The target is an ester cyclase from Actinomycetes.

Target sequence: MDTKTVVRQFWAGYESGDLDATWARWVSPALRIHPSSGYEFTRETWLAAEKQLLEAFDDVSVTILDQVAEADRVATRWAVTATQKAPFFGVPSAGRTATLTGTTVDRIAGDQIVEHWAEVGVPQFLQQLTA

Starting binder sequence: SEKGKELKEKALELLRKHGGSGDFRAEDYMELFFIIAEAKVLNDSDDEEEAEKLEDQLERLIEELEARVERERERRRQ

Folding the sequences together gives this model.
Amino acid sequence: MDTKTVVRQFWAGYESGDLDATWARWVSPALRIHPSSGYEFTRETWLAAEKQLLEAFDDVSVTILDQVAEADRVATRWAVTATQKAPFFGVPSAGRTATLTGTTVDRIAGDQIVEHWAEVGVPQFLQQLTA
Amino acid sequence: SEKGKELKEKALELLRKHGGSGDFRAEDYMELFFIIAEAKVLNDSDDEEEAEKLEDQLERLIEELEARVERERERRRQ
Repeated sequence: MDTKTVVRQFWAGYESGDLDATWARWVSPALRIHPSSGYEFTRETWLAAEKQLLEAFDDVSVTILDQVAEADRVATRWAVTATQKAPFFGVPSAGRTATLTGTTVDRIAGDQIVEHWAEVGVPQFLQQLTA
Repeated sequence: SEKGKELKEKALELLRKHGGSGDFRAEDYMELFFIIAEAKVLNDSDDEEEAEKLEDQLERLIEELEARVERERERRRQ
């Protein structure tokens, strides 16, 4: 399968809301993840983190803004728009709609993500929730 | 485990103390986001080694954040 398609299918799982199925299909058991903090977390921790996002937000819409691929790596520039329904990172819900943007690099093997790097615009997202 | 619960509560306290104030950089939010997620995973396991690593990471984050906040307060007084 084309590397860009693997990543697009992964992100499509966010709109479906079935992250367990998404991880099972598109994320390798041997995954190595590199958040922008530089501290490596497990596949299970990443899944738990993304579930936290979906627990606090409704109407999740993912837009793939751009993709560039070479060999087994794909860079994806994306935007996630969602409406807050519960407290998130200490910010109580005012029902606001906000857009989180980011850029990820994924290494693909066997039609699965085996390595994931991310840079995510969390402060700008939180500012939108607090206006 | 009890350790996972303790770490989650500590991370949430940090959010209450400093969240929304502009004290956090983007990477601080991401680190805390994953610390809270890992603490939830650790509540379901007995992996003391991973809990210890997570505690060390959270303590470093607390120290770094509080040092930055104190430097900013000193600058404003001058």

Nothing here is measured in a laboratory: every structure and every effect on binding is a model's prediction.

Problem: A candidate with the binder changes Glu27Ser, Ile35Tyr, Lys40Thr and Gln57Val is claimed to bind better than the parent sequence, the best design so far. Agree or disagree?

Solution: Disagree; it is predicted to bind far worse and cannot be placed reliably on the target. In the parent, Glu27 rests against target Ser36 and Ser37, Ile35 grazes target Phe41, Gln57 meets target Tyr39, and Lys40 has no lasting partner. Shorter side chains may lose reach, or the tyrosine may crowd the interface, but no single change can be blamed.

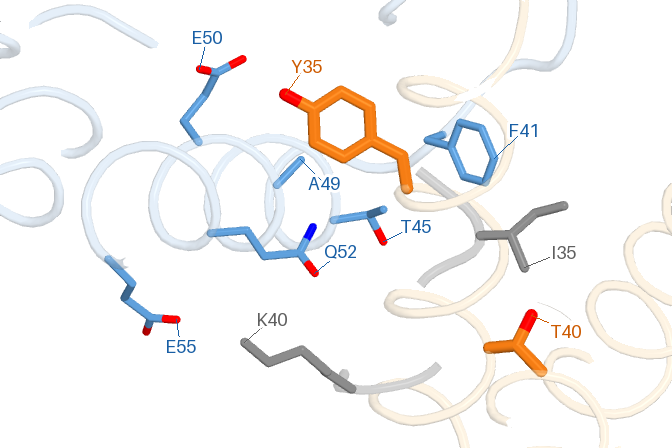
Ile35Tyr and Lys40Thr are overlaid on the parent's pose near target Phe41 and Glu55, with old side chains gray, new ones orange and target residues blue. Each close-up shows one of several predicted models, with close polar atoms joined by dashes; a bond that most other predictions lack is treated as absent in the text.

Problem: How does Ile62Leu change affinity for the target?

Solution: It raises the predicted affinity, and this candidate becomes the parent. Neither side chain at this third-helix position keeps contact with the target. Elsewhere, binder Phe33 gains contact with target Gln52 and Leu53, and binder Glu38 hydrogen-bonds to target Tyr39, while binder Gln57 loosens from that tyrosine. Leucine suits helices better than isoleucine, so the benefit may come indirectly through the fold.

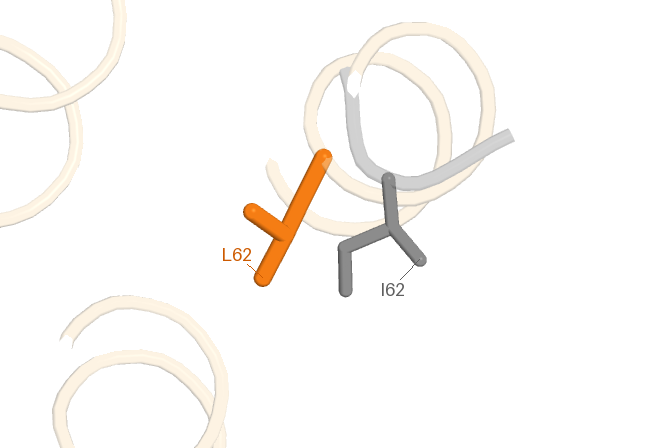
Ile62Leu is shown with the old binder overlaid on the new pose and no target residue close enough to draw.

Problem: What's the binding outcome of Leu15Val, Leu54Tyr and Gln57Phe?

Solution: A large predicted reduction, with no dependable docked structure. In the parent, Leu15 reaches from the first helix to target Phe89, while Leu54 and Gln57 only brush target Tyr39. Valine may fall short, or the added rings may not fit.

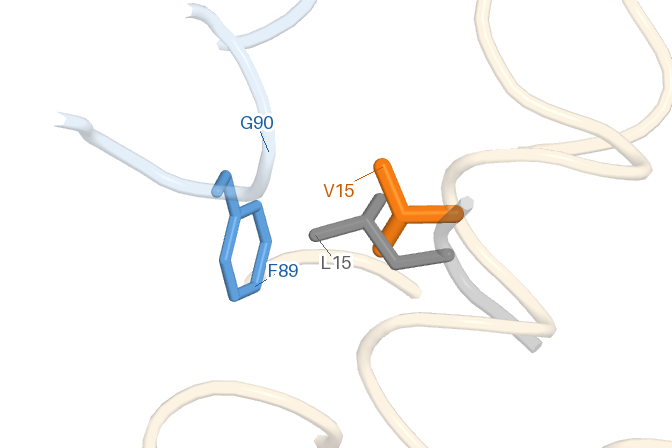
Leu15Val is shown beside target Phe89 and Gly90.

Problem: Met30Phe, Phe33Val and Phe34Trp are claimed to make a better binder. Agree or disagree?

Solution: Disagree; predicted binding is far worse, and the binder's position becomes uncertain. These second-helix residues form the parent's hydrophobic core of contacts. Met30 lies against target Val120 and Val122; Phe33 against target Ala49, Gln52, Leu53, Phe88 and Phe89; and Phe34 against target Ile33, Phe41 and Trp46. The replacements remain hydrophobic, which suggests that shape matters too.

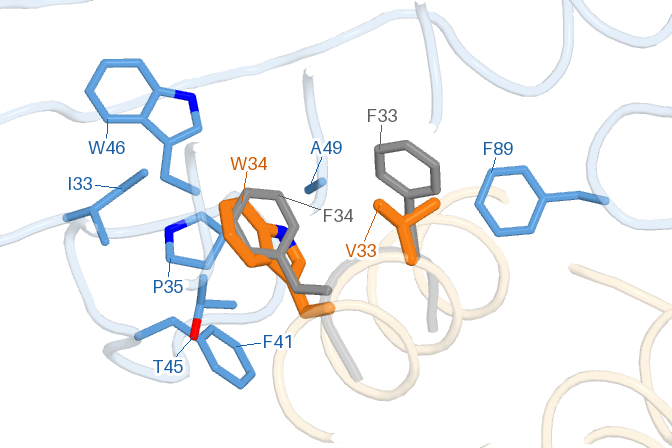
Phe34Trp and Phe33Val are shown among target Ile33, Phe41, Trp46, Ala49 and Phe89.

Problem: How does Tyr29Val change affinity?

Solution: It lowers the predicted affinity sharply, leaving no trustworthy binding arrangement. Binder Tyr29, on the second helix, covers target Phe89, Val122, Pro123 and Leu126. A small, branched valine probably cannot span that nonpolar patch.

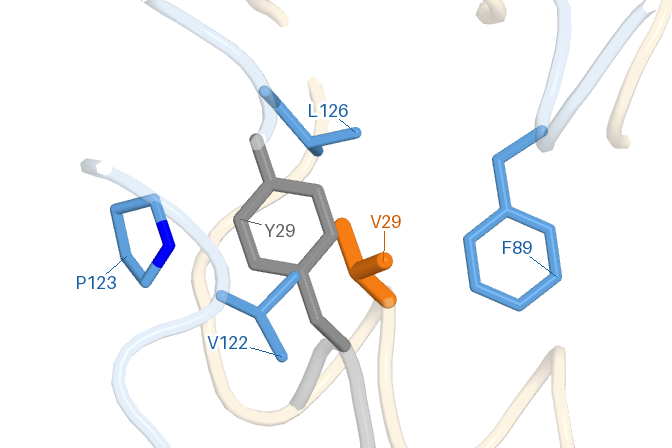
Tyr29Val is shown with target Phe89, Val122, Pro123 and Leu126.

Problem: What's the binding outcome of Phe34Glu, Gln57Thr and Leu61Ile?

Solution: A large predicted reduction, and the model cannot settle on a complex. In the parent, Leu61 leans on target Tyr39 and Gln57 grazes it. Phe34Glu is the likeliest cause, though it is not tested alone, because it puts a charge where a ring meets target Ile33, Phe41 and Trp46.

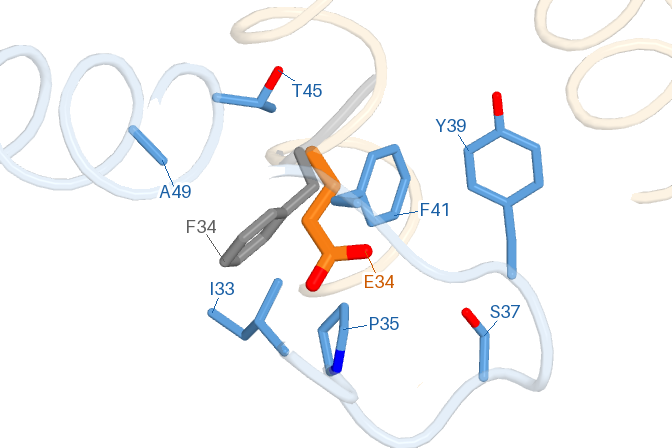
Phe34Glu is overlaid on the parent's pose near target Ile33, Pro35 and Phe41.

Problem: The Lys40Tyr candidate is claimed to bind better than the parent. Agree or disagree?

Solution: Disagree; it is predicted to bind far worse, with no reliable placement. Binder Lys40, on the second helix, only brushes target Glu55. Losing a positive charge near that acid may matter, but so light a contact does not explain the size of the drop.

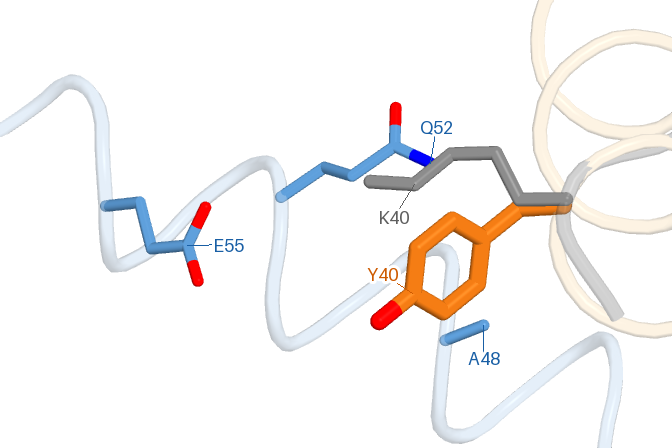
Lys40Tyr is shown near target Ala48, Gln52 and Glu55.

Problem: How do Glu31Asp, Phe33Trp and Glu63Lys change affinity?

Solution: They raise the predicted affinity, and all are carried forward. Where Glu31 simply touches target Ser37, the shorter Asp31 hydrogen-bonds to it. Trp33 keeps most of phenylalanine's partners, loses target Gln52, adds target Leu100 and Val122, and hydrogen-bonds to the backbone of target Ala49. Its larger ring and NH group plausibly suit this mostly nonpolar pocket, though the credit is shared. Position 63 stays out of contact, while binder Leu61 gains target Phe41.

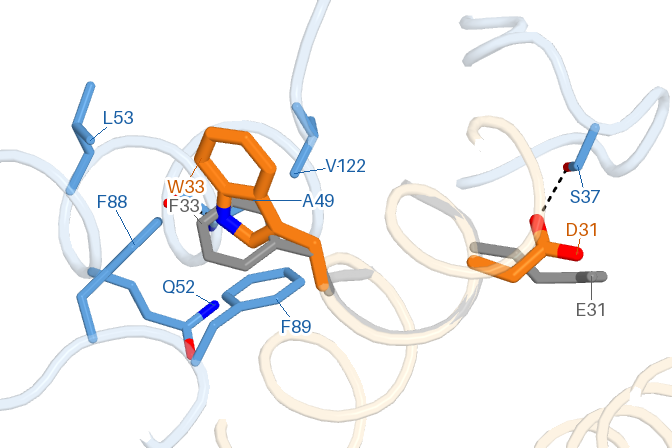
Phe33Trp and Glu31Asp are shown with target Ser37, Ala49, Leu53, Phe88, Phe89 and Val122.

Problem: What's the binding outcome of Lys10Arg, Ile36Met, Ala37Gly and Glu59Gln?

Solution: A predicted improvement, giving a new parent. Ile36 only skims target Gln52, whereas Met36 hydrogen-bonds to it through the binder's backbone and reaches target Phe89. Gly37 makes lighter contact than alanine with target Ala48 and Ala49, perhaps letting the helices sit differently. Binder Trp33 moves its hydrogen bond to target Glu50, binder Lys40 gains target Ala48, and binder Tyr29 loses target Leu126. Positions 10 and 59 have no lasting target contact, and no change is tested separately.

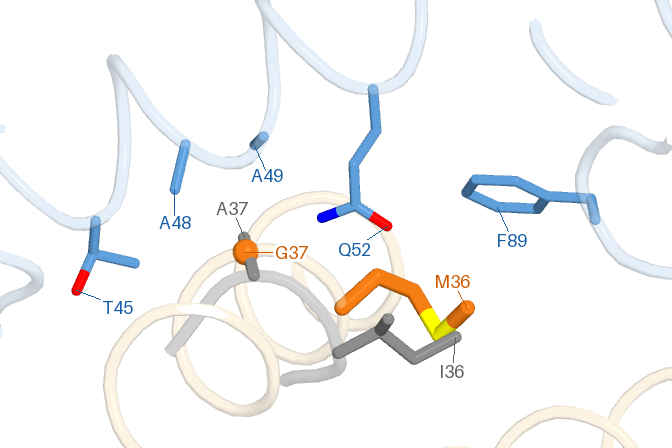
Ala37Gly and Ile36Met are shown beside target Ala48, Ala49, Gln52 and Phe89.

Problem: Ala26Gly is claimed to improve binding. Agree or disagree?

Solution: Disagree; predicted binding is about equal, so the parent stays. Binder Ala26, early in the second helix, grazes target Glu119, and glycine loses that touch, while binder Glu38 settles against target Phe41. The methyl group apparently contributes little.

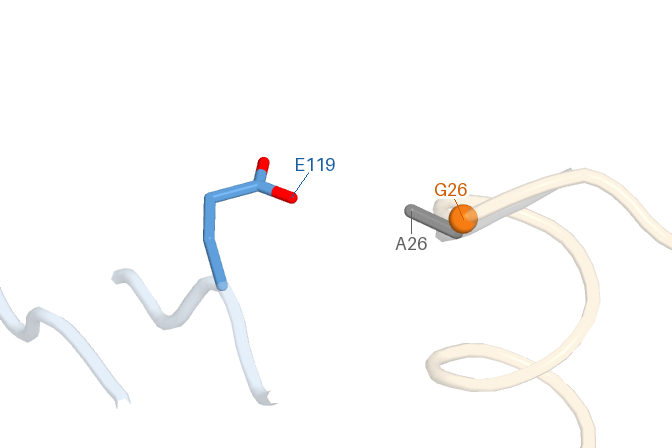
Ala26Gly is shown near target Glu119.

Problem: How do Leu12Ile, Leu32Lys, Ile35Val and Glu38Asp change affinity?

Solution: They lower the predicted affinity greatly, and no credible complex emerges. In the parent, Leu12 and Leu32 both lie against target Phe89, Ile35 skims target Phe41, and Glu38 skims target Phe41 and Thr45. Replacing a leucine beside Phe89 with charged lysine is a plausible cause, though the others may contribute.

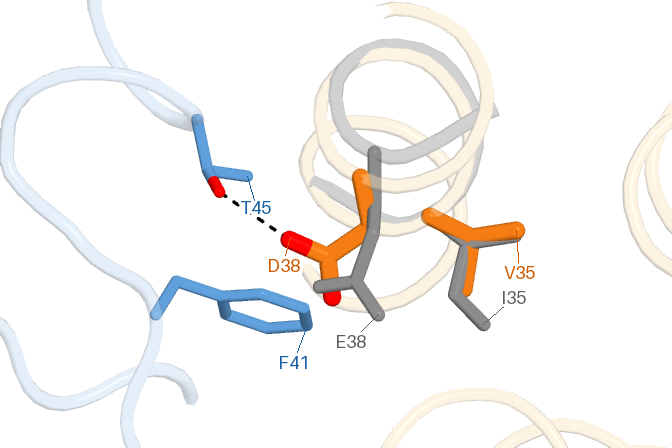
Glu38Asp and Ile35Val are shown with target Phe41 and Thr45.

Problem: What's the binding outcome of Ala26Ser, Glu38Asn and Lys40Tyr?

Solution: A predicted reduction. Ser26 grazes target Glu119 as alanine does, and Asn38 turns glutamate's light touch on target Thr45 into closer contact and a hydrogen bond to its backbone. Tyr40, however, gives up lysine's contact with target Ala48 and merely brushes target Glu55. Binder Met36 loses its bond to target Gln52, while binder Trp33 gains bonds to target Ala49 and Gln52. The earlier Lys40Tyr result makes that change the leading suspect.

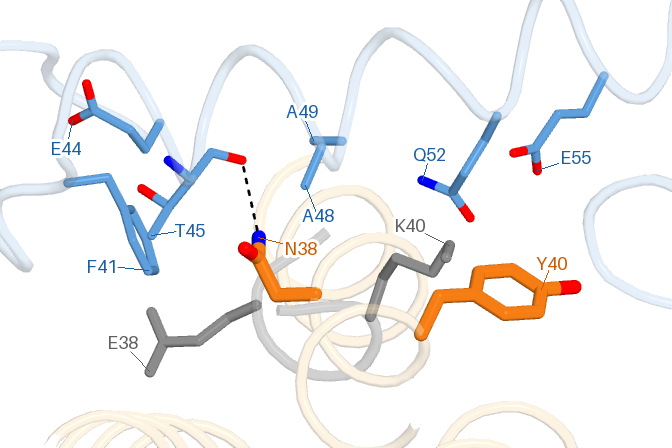
Glu38Asn and Lys40Tyr are shown near target Thr45, Ala48 and Glu55.

Problem: Glu38Asn alone is claimed to make a better binder. Agree or disagree?

Solution: Disagree; predicted binding is about equal, and the change is not kept. Asn38 again bonds to the backbone of target Thr45, and binder Trp33 to that of target Ala49, but binder Met36 loses its bond to target Gln52 and binder Phe34 leaves target Ile33. Gains and losses seem to cancel, suggesting that the previous candidate's drop involves position 26 or 40.

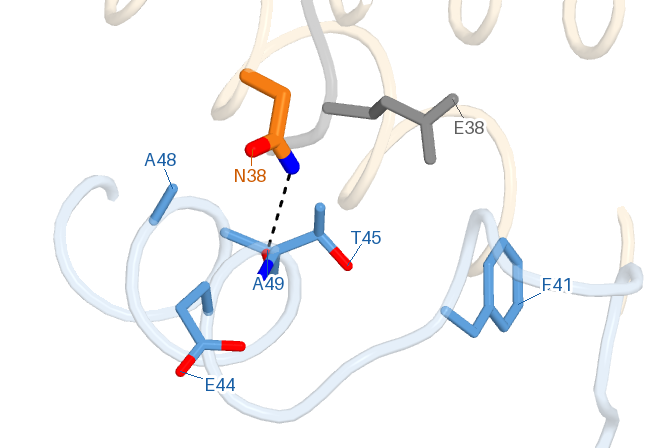
Glu38Asn is shown with target Phe41, Glu44 and Thr45.

Problem: How does Arg60Asn change affinity?

Solution: It leaves the predicted affinity about unchanged, so the parent stays. Binder Arg60, on the third helix, has no lasting target contact, and asparagine only grazes target Tyr39, probably too lightly to matter.

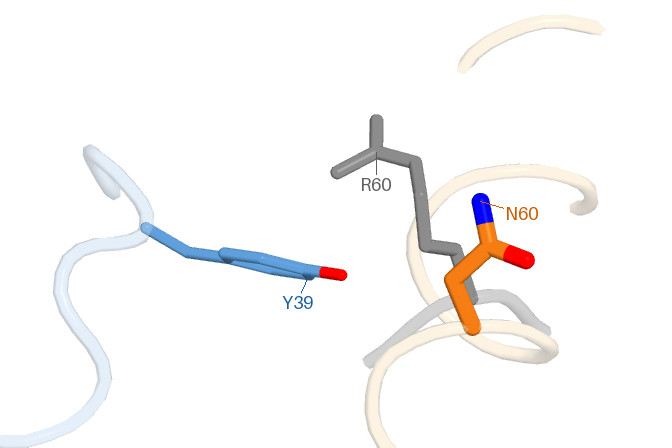
Arg60Asn is shown near target Tyr39.

Problem: What's the binding outcome of Phe34Tyr, Leu61Ile and Glu64Asp?

Solution: A predicted improvement, and all are carried forward. Tyr34 keeps the ring's contacts with target Ile33, Phe41 and Trp46 and adds target Pro35. Ile61, like leucine, rests on target Tyr39 and Phe41. Glu64 has no steady partner, but Asp64 touches and hydrogen-bonds to target Tyr39. The fuller ring contact and the new bond may both help.

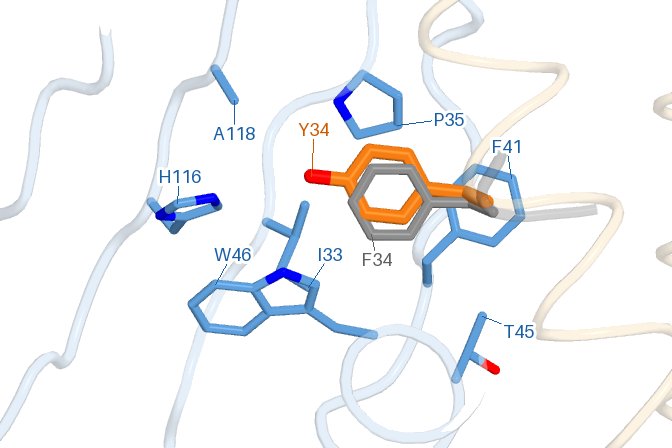
Phe34Tyr is shown among target Ile33, Pro35, Phe41 and Trp46.

Problem: Tyr29Phe, Gly37Asn, Glu38Asp and Val41Lys are claimed to improve binding. Agree or disagree?

Solution: Disagree; predicted binding is far worse, with no dependable placement. In the parent, Tyr29 meets target Val122 and Pro123, Glu38 meets target Phe41, and Val41 meets target Glu44. Gly37 lies close to the target helix bearing Ala48 and Ala49, where asparagine may not fit, but the cause is not isolated.

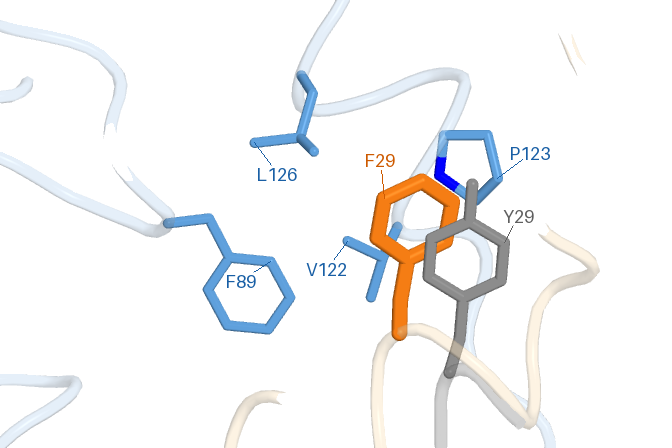
Tyr29Phe is shown with target Phe89, Val122, Pro123 and Leu126.

The best design overall is the parent left by Phe34Tyr, Leu61Ile and Glu64Asp, confidently modelled and predicted to bind far better than the start.

Final sequence: SEKGKELKERALELLRKHGGSGDFRAEDYMDLWYIMGEAKVLNDSDDEEEAEKLEDQLQRILKDLEARVERERERRRQ

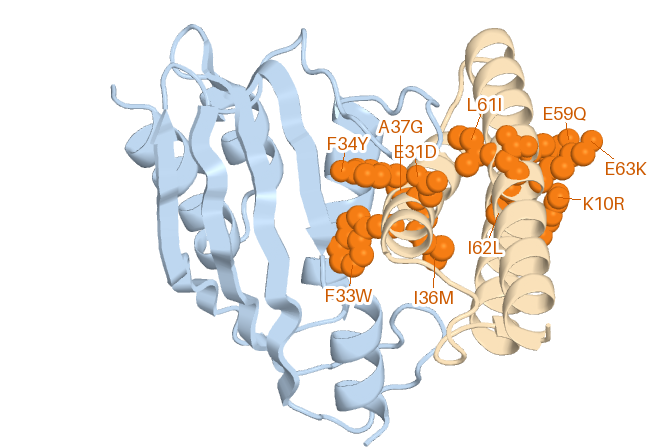
The final complex is shown with the target pale blue, the binder pale orange and side chains that differ from the start as orange spheres.

The predictions favor a binder whose second helix presents large aromatic side chains: Tyr29 against target Val122 and Pro123, Trp33 among target Leu53, Phe88 and Phe89 with a hydrogen bond to target Glu50, and Tyr34 against target Ile33, Pro35, Phe41 and Trp46. Nonpolar binder residues support them, with Leu12, Leu15, Leu32 and Met36 around target Phe89, Met30 on the strand bearing target Val120, and Ile61 on target Tyr39 and Phe41. At the edges, the favored design uses short aspartates at binder positions 31 and 64 to hydrogen-bond to target Ser37 and Tyr39, and keeps position 37 small and position 62 a leucine.

The clearest changes to avoid are Tyr29Val and Lys40Tyr, each predicted to be very harmful alone. Grouped changes also argue, less firmly, against shrinking binder position 33, enlarging position 37, or placing a charge at position 32 or 34.